Q: The site on this target, a bacterial PTS system protein, has a cysteine right at the start of a glycine-serine-serine loop. The binder is a 79-residue minibinder.

The target is: MKMKKIMVCCGSSMITSTMAINKLKQAMQDAGIDAKFIQCKFAEVQGKVKEERPDVIVPTGVLKDTLTDDVPVVVGTCFVTGVGEKATIDKILEILSK

The starting binder is: SVTIRSVLRRMLRIAERIGKSKELEDRIENAIKRAEGYSKKLLYEMIELFDELQQLAKDYPEVWPDMDDVLADIAILRN

This is the structural model for those sequences.
Amino acid sequence: MKMKKIMVCCGSSMITSTMAINKLKQAMQDAGIDAKFIQCKFAEVQGKVKEERPDVIVPTGVLKDTLTDDVPVVVGTCFVTGVGEKATIDKILEILSK
Amino acid sequence: SVTIRSVLRRMLRIAERIGKSKELEDRIENAIKRAEGYSKKLLYEMIELFDELQQLAKDYPEVWPDMDDVLADIAILRN
Repeated sequence: MKMKKIMVCCGSSMITSTMAINKLKQAMQDAGIDAKFIQCKFAEVQGKVKEERPDVIVPTGVLKDTLTDDVPVVVGTCFVTGVGEKATIDKILEILSK
Repeated sequence: SVTIRSVLRRMLRIAERIGKSKELEDRIENAIKRAEGYSKKLLYEMIELFDELQQLAKDYPEVWPDMDDVLADIAILRN
């Protein structure tokens, strides 16, 4: 099974992205997916995408499409608010299955 | 201390700083007036308003740190 790269990013403080990573770590373990997590700020996304080439980007906010270079994006504010986590995990798993 | 009303007030200031949706500003202000402590109904309303504010804020990088701080406070209120 190929290792998947999940980029998780937030607006500034790393608190919200850390919360999202903790939820996603559990979800990937439960699904049997070997995942590497890349954590950064929104301002770093464009450069980090070119460097790391993640399989999916999960911001704790909404990003402009111009920052993500055709990498799939699934908004992950739900991992902070607690509303809609399962549907978001299902979207991420579908992307990673391709 | 972090309260629903205090978070809504911070959201209002961000929306006013952007200045592109009077309708959203009015809805946040209405929620502030109705905030009387903690209720699950008001919490979910705040989260819906926050999601709408996020759509507006994506085009204004100067407010991204403030939006992230608000989201972290919403997490505190969810607990």

How do they meet?

A: Every structure and binding outcome here comes from computation rather than experiment. Just beyond target C10, binder D68 hydrogen bonds to the backbone of G11 and S13 and the side chains of S13 and T16. Binder helices 3 and 4 supply the whole interface. This design is our first template, the one that substitutions are made on and compared with.

Q: Does R to E at position 9 leave the binder's affinity intact?

A: Yes, predicted affinity is intact. The position is in helix 1, and neither side chain keeps any contact with the target. The template retains R9.

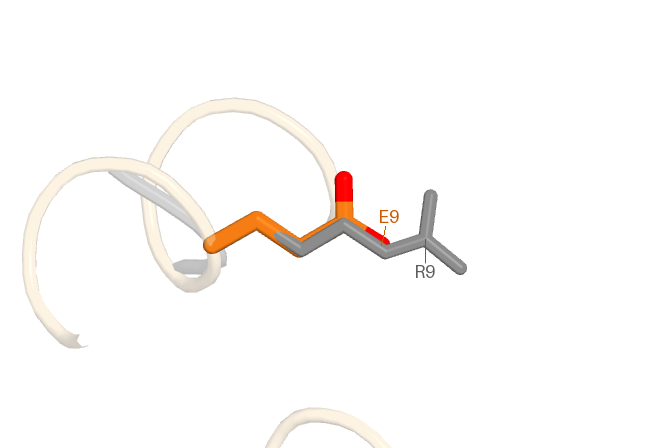
R to E at position 9, with the old side chain gray and the new orange; target residues, blue in close-ups, are too distant to appear. Throughout, dashed lines are the polar contacts of just the one model drawn; only those that persist from model to model count as bonds in the text.

Q: Can I order D to K at both positions 59 and 68 without losing binding?

A: No, binding is expected to drop sharply. D59 in helix 3 forms a salt bridge with target K64, and D68 in helix 4 accepts hydrogen bonds from the target loop. Lysine can do neither job, and the variant cannot be placed reliably. Either substitution could be responsible, and neither is kept.

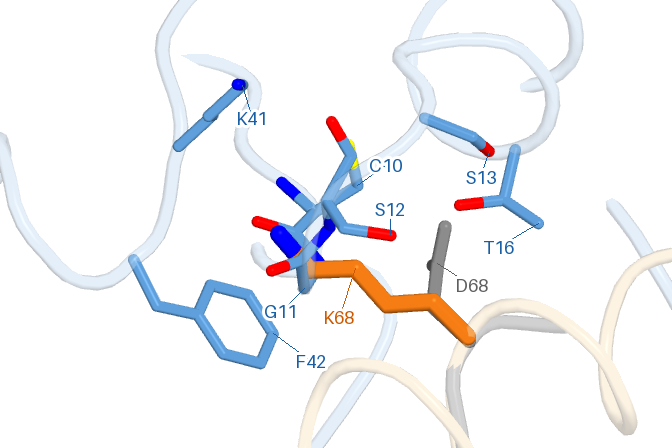
D to K at position 68, overlaid on the template's pose near target G11, S12, S13 and T16.

Q: What happens to affinity with W to I at position 64 and L to W at position 71?

A: Predicted affinity falls steeply. In the template's helix 4, W64 rests against target F42, and L71 nestles among target T16, T60, T77 and V80. The variant has no well-defined binding mode. Crowding at 71 is plausible, though this pair cannot separate the two effects. The template stands.

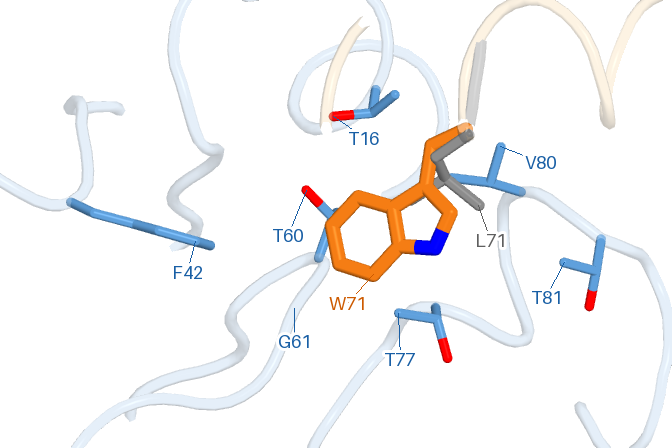
L to W at position 71, overlaid on the template's pose among target T16, T60, T77 and V80.

Q: Is the design with K to A at position 58 and W to D at position 64 a stronger binder?

A: Yes, it is predicted to be much stronger, and it becomes the template. A58 in helix 3 still touches target V62, and D64 still touches target F42. Elsewhere, binder I47 gains contact with target V83, F50 meets target T77, and Q54 hydrogen bonds to T77, although D68 loses its bond to the G11 backbone. Smaller side chains may let the helices settle differently, but neither substitution can take the credit alone.

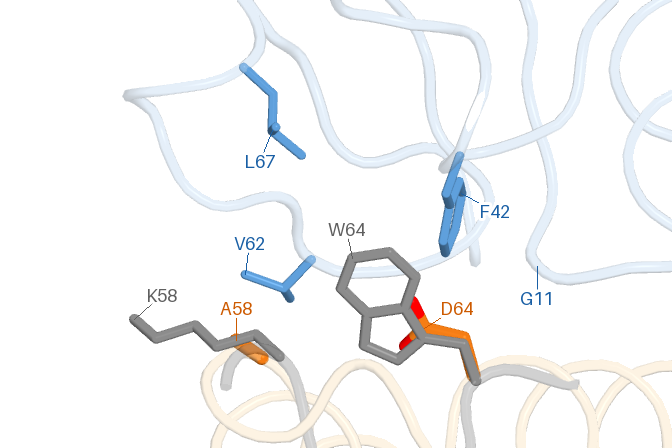
W to D at position 64 and K to A at position 58, with target G11, F42 and V62.

Q: Does L to W at position 71, on its own, leave affinity intact?

A: No, computed affinity drops a long way. Again the binder finds no convincing position, and here tryptophan is the only change. The hollow formed by the target's three threonines and V80 probably fits leucine but not a rigid double ring. L71 stays.

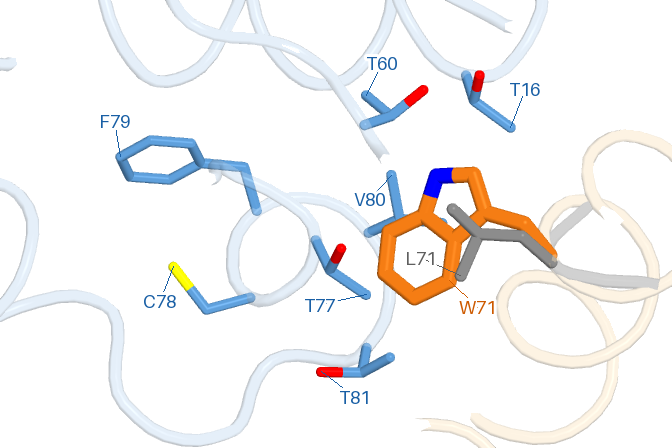
L to W at position 71, superimposed on the template's pose beside target T16, T60, T77 and V80.

Q: Can I order A to V at position 72 without worrying about binding?

A: Yes, binding is predicted to improve. A72 in helix 4 only grazes target I15 and T16, whereas valine packs against I15, probably supplying a useful hydrophobic contact. Binder R78 also comes near the like charge of target K23, but the balance is favorable. V72 joins the template.

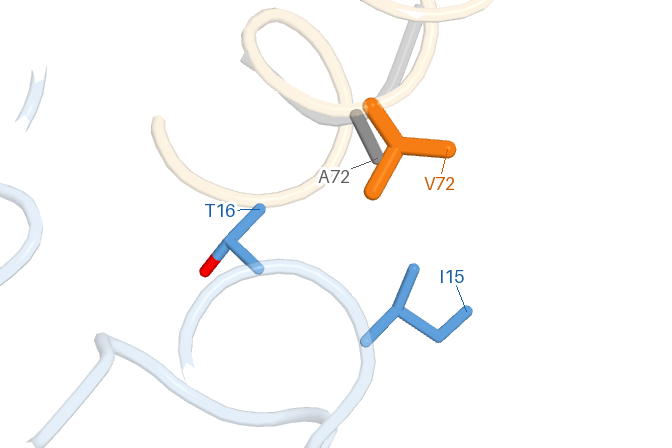
A to V at position 72, with target I15 and T16.

Q: What happens to affinity with P to E at position 61 and D to E at position 68?

A: Modelled affinity holds steady. Position 61 in helix 4 goes from no lasting contact to brushing target K64. E68 hydrogen bonds to target S12 and the backbone of S12 and S13, replacing aspartate's bonds to the S13 and T16 side chains. Binder Q54 loses its hydrogen bonds and A58 leaves target V62, while F50 and Q54 gain packing. The loop seems able to accommodate either carboxylate. The template is unchanged.

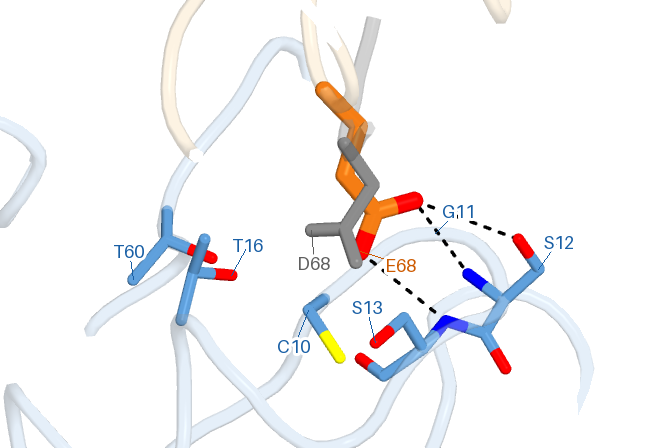
D to E at position 68, with target G11, S12, S13 and T16.

Q: Does I to T at position 47 make a stronger binder?

A: No, a much weaker one is predicted. I47 in helix 3 lies against target T81 and V83, and the smaller, more polar threonine holds neither. Binder Y44 also loses V83, and the D59 salt bridge goes. This patch appears to need a hydrophobic side chain with enough reach, so I47 stays.

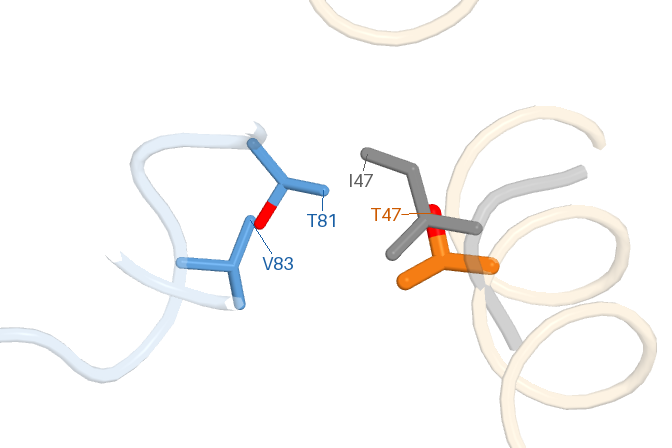
I to T at position 47, with target T81 and V83.

Q: Do A to I at position 58 and I to N at position 74 leave affinity intact?

A: No, predicted affinity drops heavily. A58 contacts target V62, and I74 in helix 4 contacts target T81, but the variant has no dependable placement. Branched bulk at 58, lost hydrophobic packing at 74, or both could explain it. Neither is carried forward.

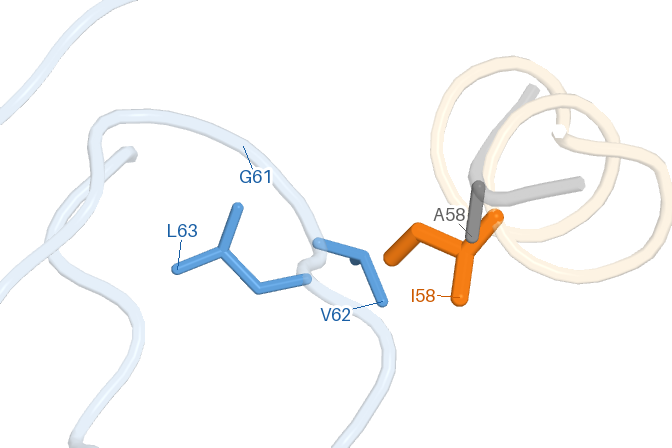
A to I at position 58, overlaid on the template's pose near target G61, V62 and L63.

Q: Can I order Q to E at position 54 without losing binding?

A: No, expect a large loss in modelled binding. Q54 in helix 3 hydrogen bonds to target T77 and the T60 backbone. Glutamate touches target G61, V62 and T77 but makes neither bond, and the F50 contact and D59 salt bridge disappear. The site probably wants the amide's hydrogen bond donor, which a carboxylate lacks. Q54 stays.

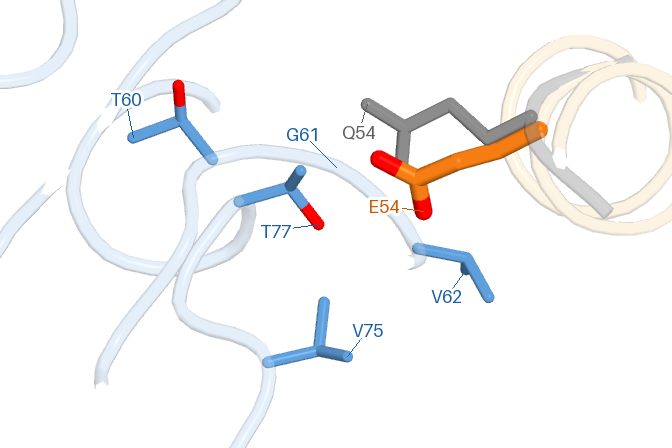
Q to E at position 54, with target T60, G61, V62 and T77.

Q: What happens to affinity when I to M at position 47 is introduced?

A: Computed affinity falls sharply. Methionine still reaches target T81 and V83, so its own contacts don't explain the loss. Farther away, binder F50 and Q54 lose packing against target T77, and A75 shifts from target M19 to V80. Isoleucine's branched shape may help seat the helices, and the template keeps it.

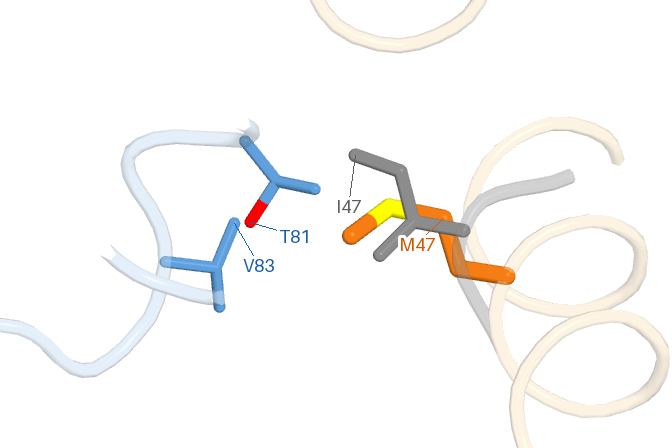
I to M at position 47, with target T81 and V83.

Q: Is the design with D to E at position 51 a stronger binder?

A: Yes, it is predicted to be stronger, and E51 enters the template. Both residues, in helix 3, only skim target T77. Binder R78 moves away from target K23, which may ease repulsion, but I47 loses target V83. The contacts give no clear explanation.

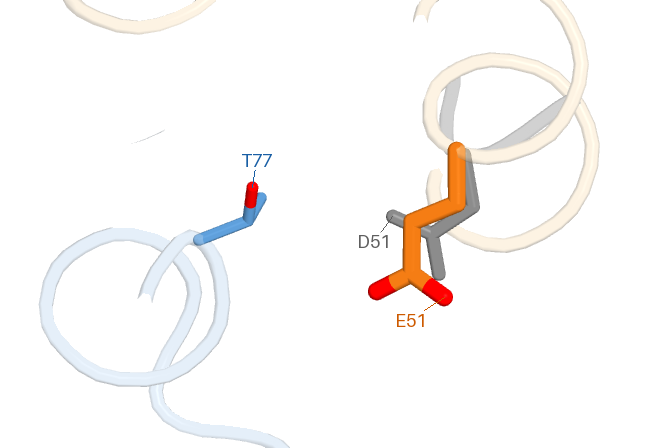
D to E at position 51, with target T77.

Q: Do D to A at position 68 and A to Q at position 75 preserve affinity?

A: No, predicted affinity drops greatly, and no reliable complex emerges. Alanine cannot make D68's hydrogen bonds to target S13 and T16, while glutamine puts a longer, polar group where A75 in helix 4 meets target M19. Either could hurt, and both are left behind.

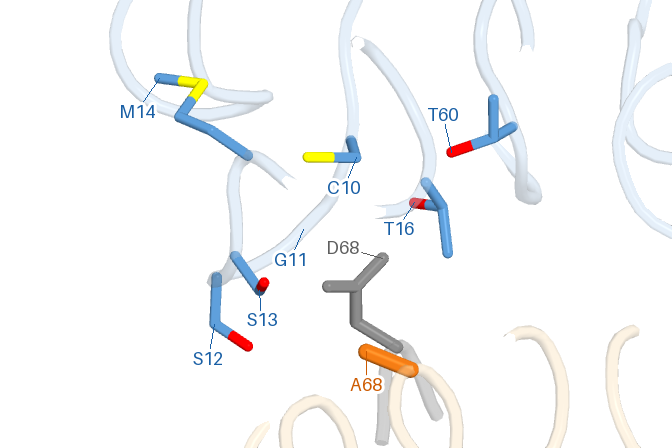
D to A at position 68, with target G11, S12, S13 and T16.

Q: Can I order A to E at position 58 without worrying about binding?

A: Yes, binding is expected to hold steady. Glutamate keeps the contact with target V62 and extends to L63 and K64, with no evident benefit. Position 58 therefore need not be small, though the template retains alanine.

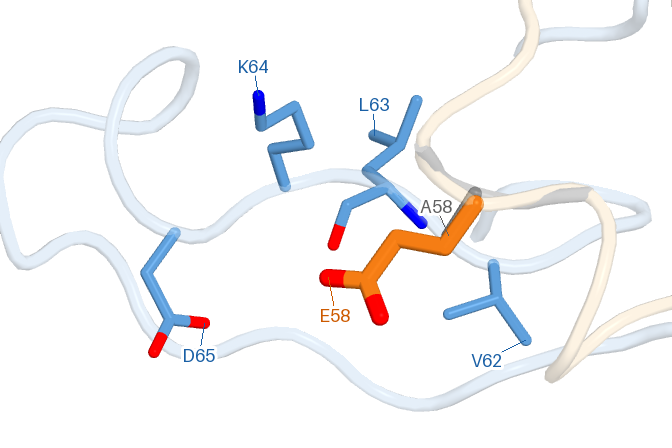
A to E at position 58, with target V62, L63, K64 and D65.

Q: What happens to affinity with I to A at position 47 and V to Y at position 72?

A: Predicted affinity falls a long way. Tyrosine keeps valine's contact with target I15 and adds M19, but alanine loses isoleucine's hold on target T81. That echoes threonine at 47, although tyrosine's bulk could also contribute. The template stands.

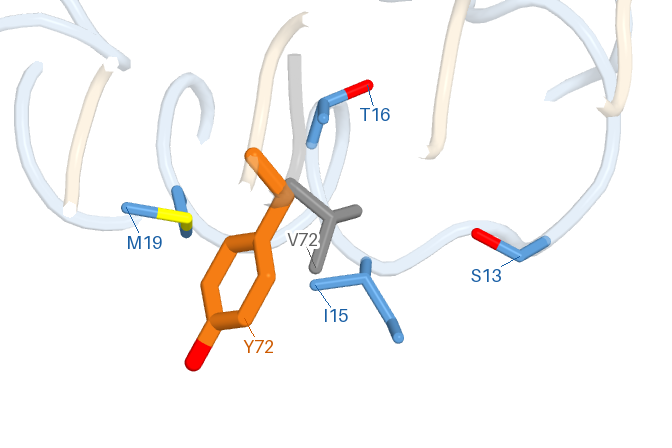
V to Y at position 72, with target S13, I15, T16 and M19.

Q: Does D to G at position 64 give a stronger binder?

A: No, it is modelled as far weaker. D64 sits against target G11 and F42, and glycine holds neither. Binder P65 loses target S12, F50 loses T77, and Q54 loses its T60 backbone bond, though I47 regains V83. Lost packing and a more flexible helix 4 are both plausible causes. D64 stays.

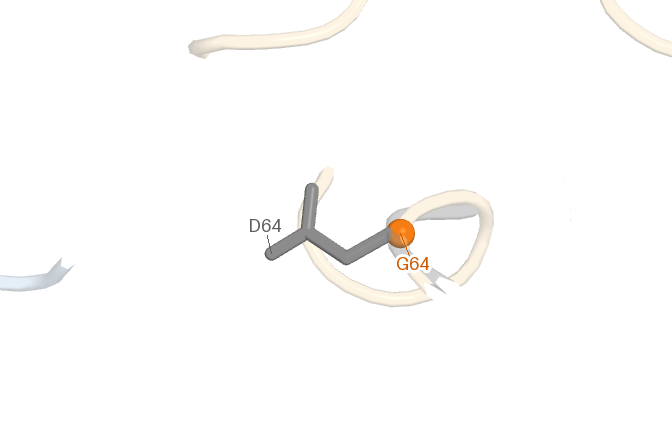
D to G at position 64, with the old binder laid onto the new pose and no target residue near enough to draw.

Q: Do D to M at position 68 and A to I at position 75 leave affinity intact?

A: No, computed affinity drops steeply, and the binder's placement becomes uncertain. Methionine offers the target loop no carboxylate, and isoleucine may crowd target M19 where alanine fits. Their effects can't be separated, and neither is kept.

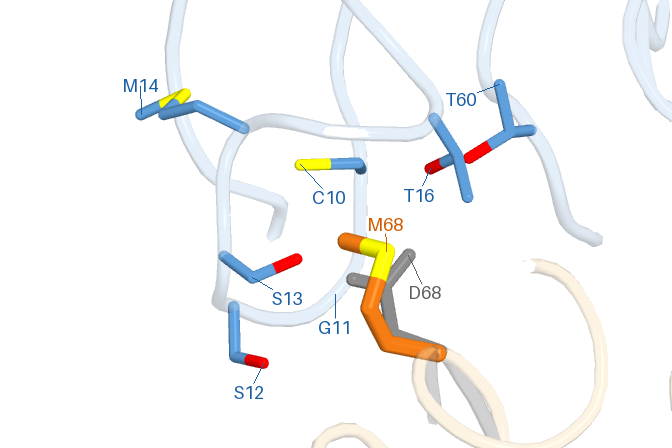
D to M at position 68, overlaid on the template's pose near target G11, S12, S13 and T16.

Q: Which design is best overall?

A: The one carrying D to E at position 51, K to A at position 58, W to D at position 64 and A to V at position 72. It is predicted to bind far better than the start, with a confidently modelled interface.

Its sequence is: SVTIRSVLRRMLRIAERIGKSKELEDRIENAIKRAEGYSKKLLYEMIELFEELQQLAADYPEVDPDMDDVLVDIAILRN

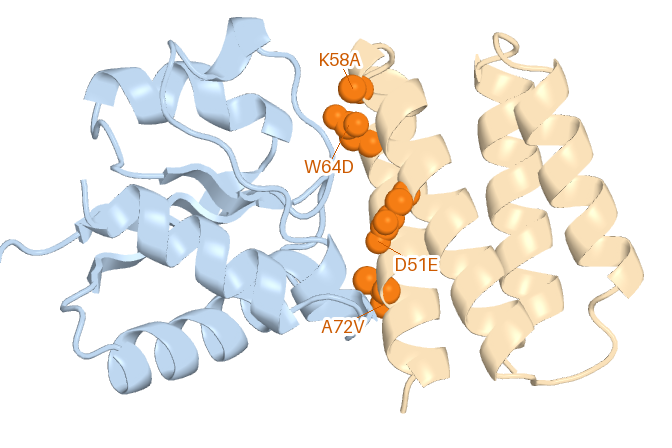
The final complex, with the target pale blue, the binder pale orange and the side chains that differ from the start as orange spheres.

Q: What does this target want from a binder?

A: In helix 4, the predictions favor a carboxylate at 68 facing the target's serine loop, leucine at 71 in the threonine-lined hollow, and valine at 72 against target I15. Aspartate at 64 fits beside target G11 and F42, though its gain comes paired with alanine at 58. In helix 3, they favor isoleucine at 47 against target T81, glutamine at 54 bonding to T60 and T77, and, for unclear reasons, glutamate at 51. Position 58 accepts alanine or glutamate.

They argue against tryptophan at 71, glycine at 64, glutamate at 54, and threonine or methionine at 47. They also favor keeping the acids at 59 and 68, isoleucine at 74 and alanine at 75, but that evidence comes only from paired substitutions.